Antibody Fv variants against methionine sulfoxide reductase MsrA

The target was the bacterial peptide methionine sulfoxide reductase MsrA: MSEIAVFGAGCFWGVEERFRTLSGVNSTEVGYCGGNLPNPSYKEVCTGTTDHAEVVKIDFNPRDITYRELLDIFFRSHNPTTLNRQGPDVGTQYRSVVFYSTEEQKVIAEEVLKEQQESGRFDLPIVTQIVELNNYFAAEEYHQKYLYKKGVTSCGL

The starting Fv, with heavy and light chains each numbered sequentially, was: VH: QVQLVQSGAEVKKPGASVKVSCKGSGYTFIDSVIHWVRQAPGQRLEWIGEILAINGYAKYNQKFKGRVTLTVDISASTAYMELSSLRSEDTAVYYCARSPIFQALLHAFDIWGQGTLVTVSS VL: DVVMTQSPLSLPVTPGEPASISCRSSQSTDGEDELIVINWYLQKPGQSPQLLIYGGSNRFSGVPDRFSGSGSGTDFTLKISRVEAEDVGVYYCMQASLDSYTFGQGTKVEIK

Folding the sequences together gives this model.
């Protein structure tokens, strides 16, 4: 059983690693989403002219981890109050965004956003966009599991 | 405000081990890679290895593989480098450095610790 | 194994004059399949290294505009338009990729 979630929260390397290891997540893929250019390259997205966001596509089993639980992790794991940036990464590709694929996902995302806004965790208004999923394209292979690949050969901790 | 503070100088005998600490402050520790770099007297900088604070995975320069172990304690915002089977040629200043996980500063070591002198002498 | 070669290794300069440091890599940064970058560091006497230039040409925060980086492929250059006394030290280029971090030999800049 699987369902898809698509989130943008800045640089997709760290975002992917946070979701990749969660129990109930079947797989992750990083990509570009929501812009006008089909099949974009990393360099094209980085011009800031395509309106694509860097995103993680999460394939999950809703019996093991819920969409709401994924959204809670999403909001906990980045600054959702900075318009078109995440830390030093400036541009529309680094925006906080939820791309929903069903009406149920939209409703849940809107509920979680409201809860987060009312939580007192953030000093500024949440600017996360909640938009219908469209125009998703996988990123280049060297971006996939970037942080995992940095560590895999050493068998560290 | 953002800084890395290392443990103090060490004097060791050949064959011993040394463990150097590197405490980060003023930033979100798990959003970084901690690198270790050494500099023997009068020599170039030499990369030892890196550890990802988010998952504790480490990767090593092959020259040091088998003698170096990198670890993190996330709750203490501290990284550690342990170097075993010390030799006189391991006498060097050992630095930790941060590389934040942002595309704007790709692979850049933007904050460095003050350095830790490790002296290996009989 | 990446090899980074800096030239010159020693660079005596007169204050107010320009300086140029070359860095050549055995591995091209022009690959489309991997993000490979060149970063530049300055180590002033008795200090830790400090980041000057990242991604070949971007000045790090607080670095004066007399410093500039350029280059592509295997050949990279750091320029100082007018050297000041505070610019003395050893300059290092570093090639970095997913799992490889290699410093050049260093270029010692000193006032003559």
């Amino acid at each position: 059983m699987s369902e898809i979630a698509v989130f943008g929260a800045g640089c997709f390397w760290g975002v992917e690693e946070r979701f990749r290891t969660l129990s109930g997540v079947n797989s992750t893929e990083v990509g570009y989403c929501g812009g006008n250019l089909p099949n974009p390259s990393y360099k094209e997205v980085c011009t800031g002219t395509t309106d694509h966001a860097e995103v993680v596509k999460i394939d999950f089993n809703p019996r093991d981890i819920t969409y709401r639980e994924l959204l809670d992790i999403f909001f906990r794991s980045h600054n959702p109050t900075t318009l078109n940036r995440q830390g030093p990464d400036v541009g529309t590709q680094y925006r906080s965004v939820v791309f929903y694929s069903t009406e149920e996902q939209k409703v849940i995302a809107e509920e979680v956003l409201k809860e987060q806004q009312e939580s007192g965790r953030f000093d500024l208004p949440i600017v996360t966009q909640i938009v219908e999923l469209n125009n998703y394209f996988a990123a280049e292979e060297y971006h996939q599991k970037y942080l995992y690949k940095k560590g895999v050969t050493s068998c560290g901790l | 405000q953002v800084q890395l503070v290392q443990s103090g100088a060490e004097v060791k005998k050949p064959g011993a081990s040394v463990k150097v600490s590197c405490k980060g402050s003023g930033y979100t520790f798990i959003d970084s890679v901690i690198h270790w770099v050494r500099q023997a007297p009068g020599q170039r900088l030499e990369w030892i290895g890196e550890i990802l604070a988010i998952n504790g995975y480490a990767k090593y320069n092959q020259k040091f593989k088998g003698r170096v172990t990198l670890t993190v304690d996330i709750s203490a915002s501290t990284a550690y480098m342990e170097l075993s089977s010390l030799r006189s040629e391991d006498t060097a200043v050992y630095y930790c450095a941060r590389s934040p996980i942002f595309q704007a500063l790709l692979h850049a070591f933007d904050i460095w610790g003050q350095g830790t002198l490790v002296t290996v002498s009989s | 194994d990446v090899v980074m070669t800096q030239s010159p290794l020693s660079l005596p300069v007169t204050p107010g004059e320009p300086a140029s440091i070359s860095c050549r890599s055995s591995q091209s940064t022009d690959g489309e399949d991997e993000l490979i970058v060149i970063n530049w560091y300055l180590q002033k006497p008795g200090q830790s290294p400090q980041l000057l230039i990242y991604g070949g040409s971007n000045r790090f925060s607080g670095v004066p505009d007399r410093f500039s980086g350029s280059g592509s492929g295997t050949d990279f250059t750091l320029k100082i338009s007018r050297v000041e006394a505070e610019d003395v030290g050893v300059y290092y280029c570093m090639q970095a990729s997913l799992d490889s971090y290699t410093f050049g030999q260093g270029t010692k800049v000193e006032i003559k």

All structures and effects on binding were predicted by computation, not measured.

1. The first mutation was G to S at light position 31, in CDR-L1, where the glycine had no stable contact with the target. The variant scored above the start and became the reference. Serine made no lasting contact either, so the interface offered no explanation for the gain.

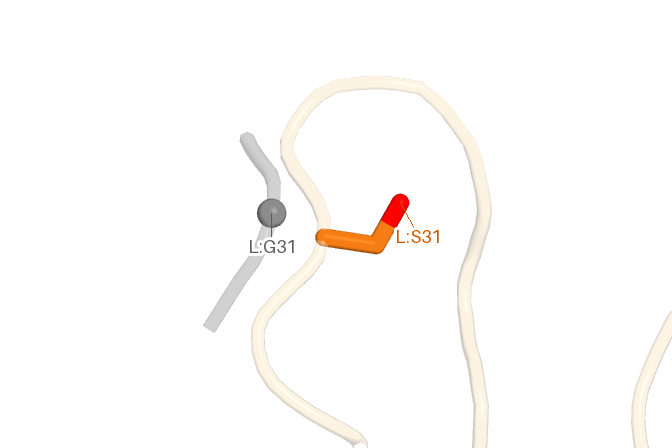
Light G to S at position 31, with no target residue near enough to draw; close-ups show the old side chain in gray, the new in orange and target residues in blue. Throughout, dashed lines are the polar contacts of just the one model drawn; the text follows the consensus of the predictions, so the two can differ.

2. Light S97, in CDR-L3, only grazed target K150. Changing S to G at this position gave a design that scored far below the reference. It could not be placed reliably on the target; perhaps glycine loosened the loop carrying light L98.

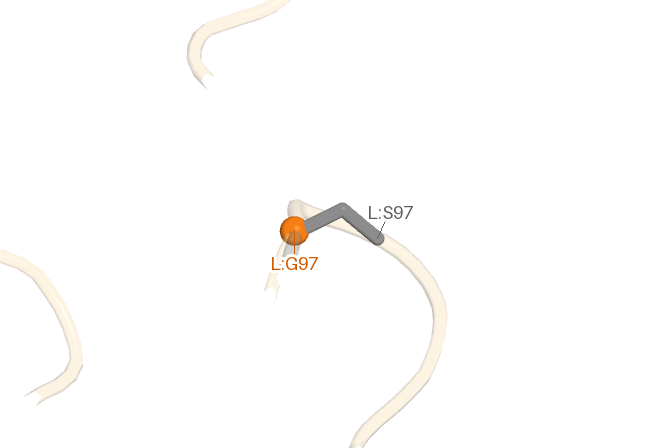
Light S to G at position 97, with no target residue within drawing range.

3. Next came L to V at light position 35, where the CDR-L1 leucine nestled against target W13, Y42 and Y142. Valine scored far below leucine. No dependable complex emerged, but the shorter, beta-branched side chain probably fell short of this aromatic cluster.

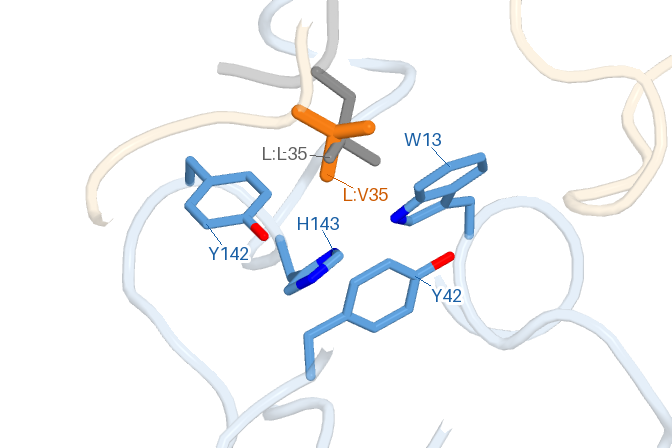
Light L to V at position 35, with target W13, Y42, Y142 and H143.

4. The neighboring light E34 brushed target Y142. With E to S at position 34, the design scored far below the reference. Its binding mode was uncertain, and so slight a contact did not explain the drop.

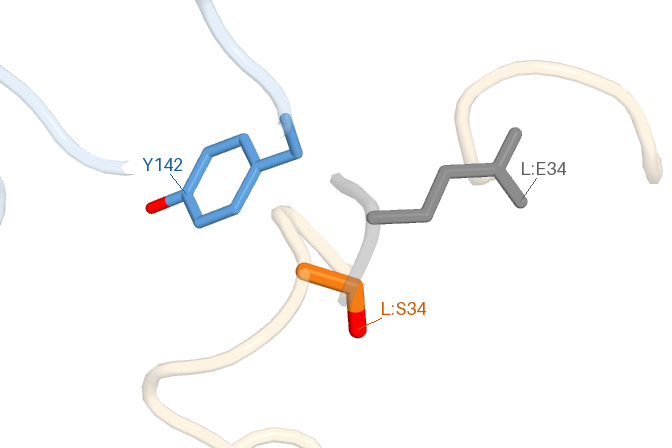
Light E to S at position 34, beside target Y142.

5. This step tried L to M at light position 35, again replacing the leucine against target W13, Y42 and Y142. The result scored below the reference and gave no trustworthy pose. Methionine cost less than valine, possibly because it kept hydrophobic reach while lacking leucine's shape.

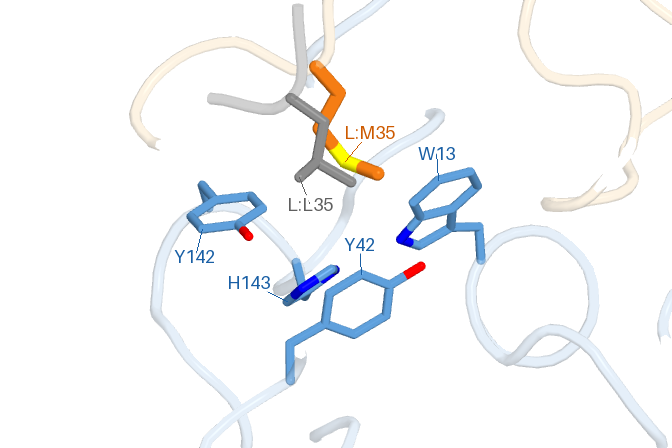
Light L to M at position 35, with target W13, Y42, Y142 and H143.

6. The same leucine, facing the target's aromatic cluster, was then mutated L to H. Histidine scored far below the reference, and the complex was poorly defined. A rigid, polar ring presumably suited this site badly compared with an aliphatic side chain of the proper length.

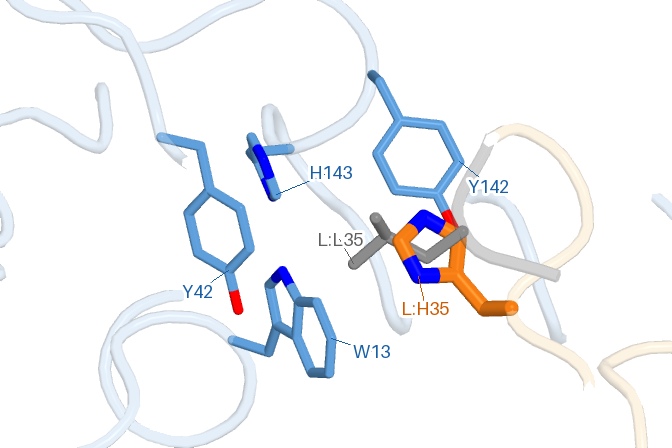
Light L to H at position 35, with target W13, Y42, Y142 and H143.

7. In CDR-L3, L to Q at light position 98 replaced a leucine that lay against target Y146, K149 and K150 and hydrogen-bonded to K150 through its backbone. The variant scored far below the reference, with no reliable placement. Glutamine could offer the same backbone bond, so lost nonpolar packing was the likelier cause.

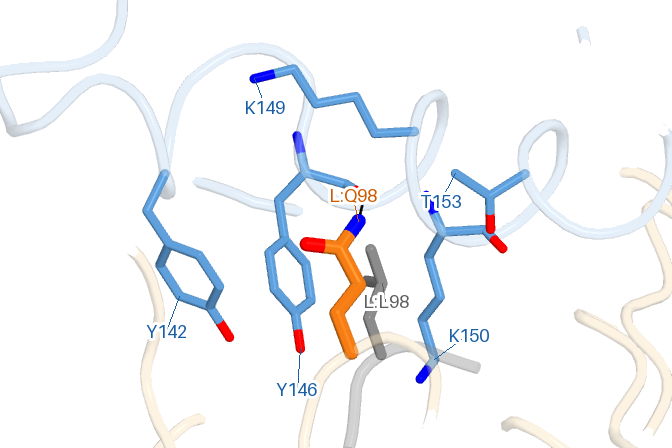
Light L to Q at position 98, with target Y142, Y146, K149, K150 and T153.

8. Heavy Q103, in CDR-H3, sat among target C11, W13, Y42 and Y94, hydrogen-bonding to target Y42, E54 and Y94 and, through its backbone, D89. The mutation Q to F at this position scored far below the reference. No convincing pose resulted; a phenyl ring cannot make those side-chain bonds and may also have crowded the pocket.

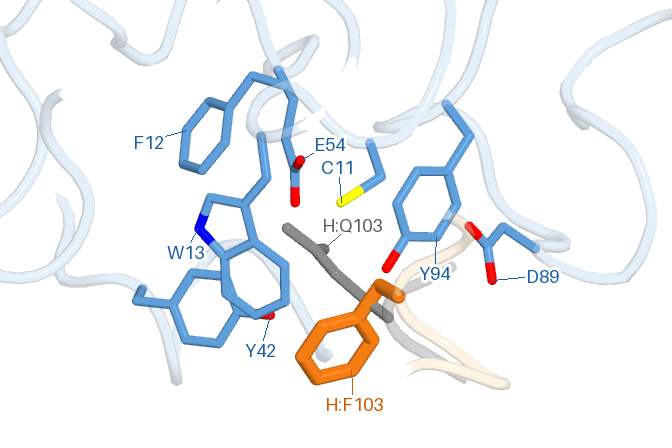
Heavy Q to F at position 103, among target C11, W13, Y42, E54, D89 and Y94.

9. Next door, F to G at heavy position 102 removed a ring resting on target G87, P88 and D89. This design scored far above the reference and replaced it. The Fv shifted, leaving the glycine just skimming target C11, G14 and L147. Heavy L52 traded target L147 for G151 and V152, and heavy N55 gained a hydrogen bond to the G151 backbone. Heavy D31 lost its salt bridge to target R18, and heavy Q103 left target C11. The bulky ring may have kept the Fv from settling into this more favorable position.

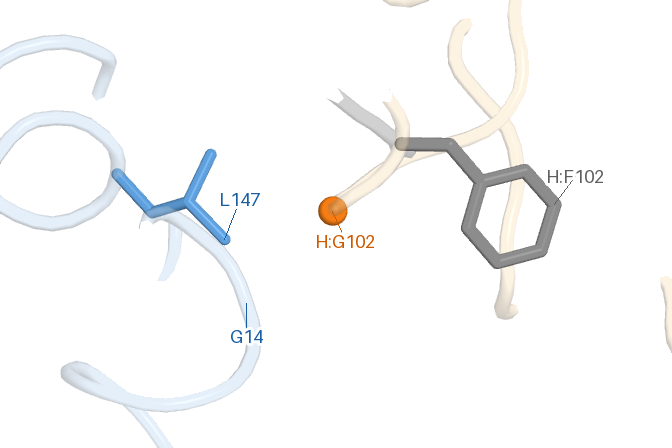
Heavy F to G at position 102, with the old binder overlaid on the new pose near target G14 and L147.

10. In the shifted pose, heavy Q103 leaned only on target P88. Mutating Q to S at position 103 scored far above the reference, and the change was carried forward. Serine hydrogen-bonded to target D89, its short hydroxyl side chain apparently well matched to the carboxylate. Around target K150, heavy K59 regained a hydrogen bond to the backbone and light Y101 also bonded again, while heavy L106 lost its packing there.

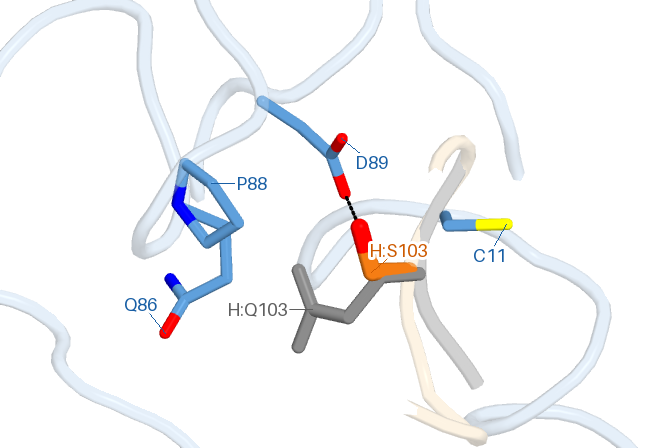
Heavy Q to S at position 103, with target C11, Q86, P88 and D89.

11. In CDR-H2, Y to K at heavy position 57 replaced a ring lying over target G151. The variant scored about level with the reference and was not kept. Lysine scarcely reached G151, while heavy L106 picked up target K150, suggesting that the ring was dispensable.

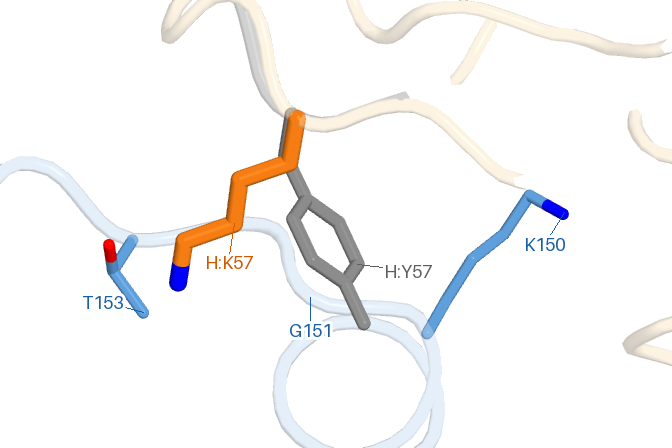
Heavy Y to K at position 57, with target K150, G151 and T153.

12. Heavy L106, in CDR-H3, packed against target W13 and Y146. With L to F at that position, the design scored below the reference. Phenylalanine kept both contacts and added target L147 and K150, but heavy K59 and light Y101 lost their hydrogen bonds to K150. The added bulk probably disturbed that polar arrangement.

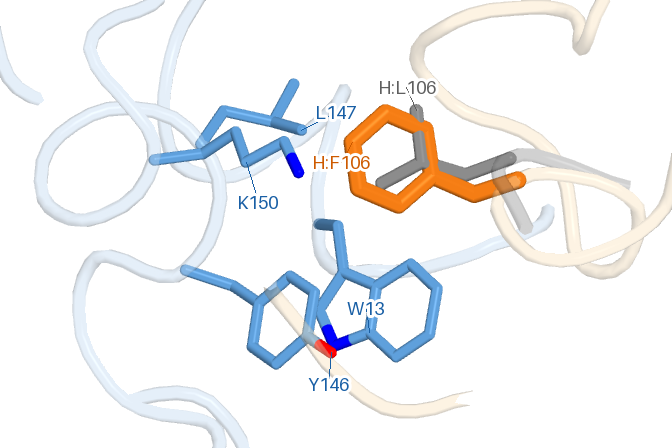
Heavy L to F at position 106, with target W13, Y146, L147 and K150.

13. The mutation L to W at heavy position 52 enlarged a CDR-H2 residue that touched target K150, G151 and V152. Tryptophan scored far below the reference. It exchanged G151 for target L147, and heavy H107 gained packing on target W13, but the same hydrogen bonds to K150 disappeared. The indole was likely too large to let the Fv close neatly around that lysine.

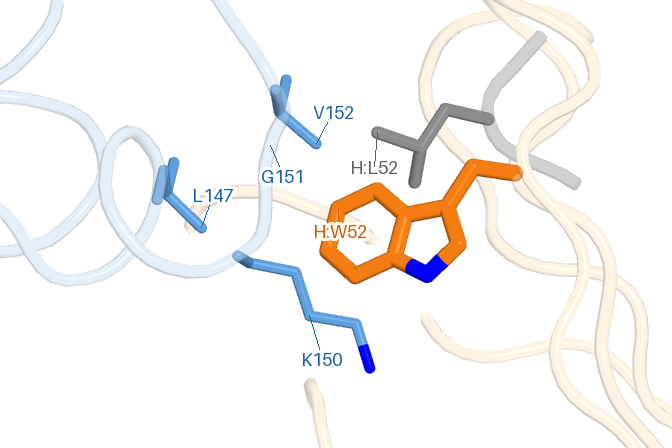
Heavy L to W at position 52, with target L147, K150, G151 and V152.

14. Light E34, still at the edge of target Y142, was mutated E to L. The design scored about the same as the reference, which stayed in place. Leucine also just brushed Y142, and heavy K59 lost its bond to the target K150 backbone at no evident cost. Side-chain size may matter more here than charge, though serine had been tried before the pose shifted.

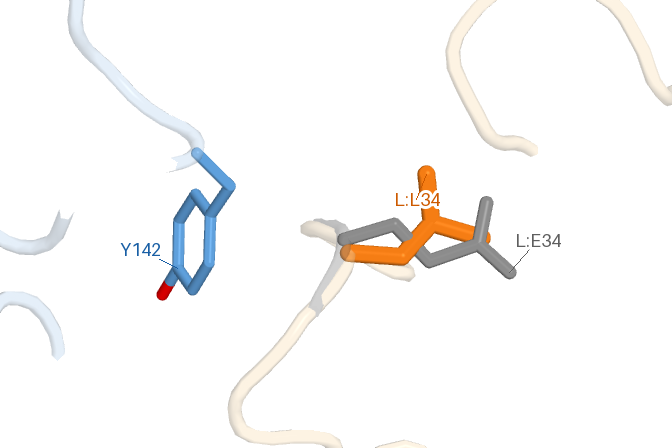
Light E to L at position 34, beside target Y142.

15. At heavy position 102, G to I put a side chain where glycine lightly touched target C11, G14 and D89. It scored neither clearly above nor below the reference, and glycine was retained. Isoleucine made only glancing contact with G14 and D89. The gain in step 9 therefore probably came from removing phenylalanine rather than from glycine's flexibility.

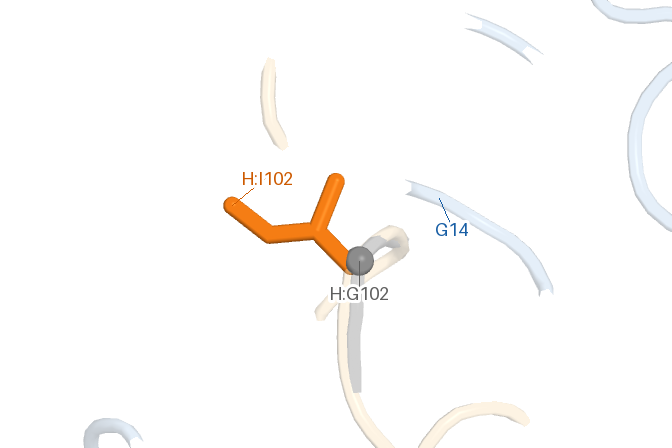
Heavy G to I at position 102, near target G14.

16. In CDR-L1, D to E at light position 30 lengthened a residue that formed a salt bridge with target K43. The variant scored on a par with the reference and was not adopted. Glutamate held no persistent contact, implying that the bridge contributed little.

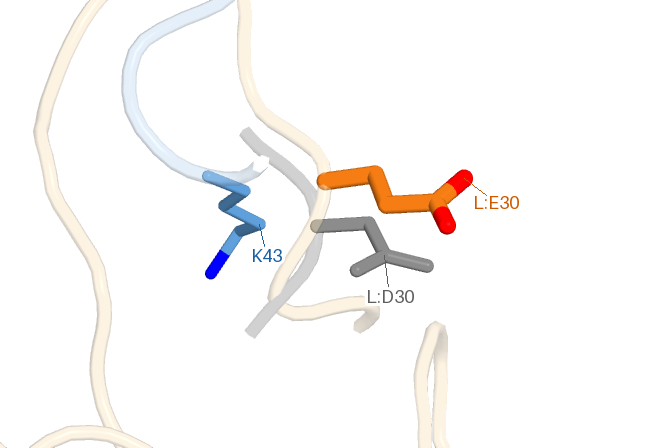
Light D to E at position 30, with target K43.

The best design was the one from step 10, combining G to S at light position 31, F to G at heavy position 102 and Q to S at heavy position 103. It scored far above the start, and its interface was predicted with confidence.

Its sequence was: VH: QVQLVQSGAEVKKPGASVKVSCKGSGYTFIDSVIHWVRQAPGQRLEWIGEILAINGYAKYNQKFKGRVTLTVDISASTAYMELSSLRSEDTAVYYCARSPIGSALLHAFDIWGQGTLVTVSS VL: DVVMTQSPLSLPVTPGEPASISCRSSQSTDSEDELIVINWYLQKPGQSPQLLIYGGSNRFSGVPDRFSGSGSGTDFTLKISRVEAEDVGVYYCMQASLDSYTFGQGTKVEIK

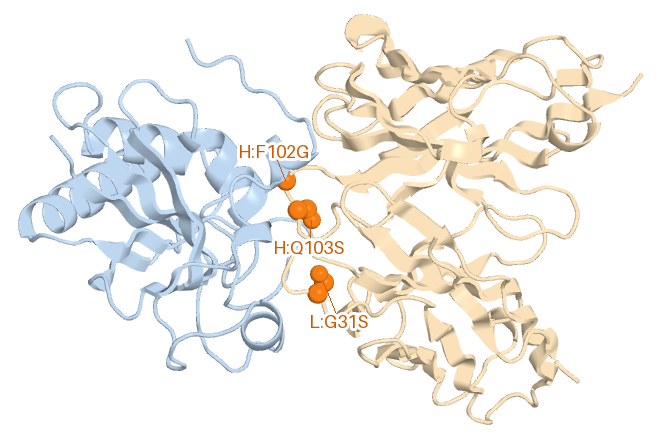
The final complex, with the target in pale blue, the binder in pale orange and side chains that differ from the start as orange spheres.

Overall, the predictions favored a binder that met the target's aromatic residues with leucines and surrounded target K150 with polar partners. Light position 35 preferred leucine against target W13, Y42 and Y142, as did light position 98 against Y146 and K150, and heavy position 106 against W13 and Y146. Target K150 received a salt bridge from heavy E50 and hydrogen bonds from light Y101, the light L98 backbone and heavy K59, with heavy L52 packed alongside; of these, only the leucines were varied. In CDR-H3, the preferred combination was glycine or isoleucine at heavy position 102 and a small hydrogen-bond donor at 103, facing target D89.

The predictions disfavored large aromatic side chains at heavy positions 52, 102, 103 and 106, even where they added contacts. They also argued against shorter, more flexible or polar replacements for light L35, a polar replacement for light L98, and trimming light E34 to serine or light S97 to glycine, although those last two hardly touched the target.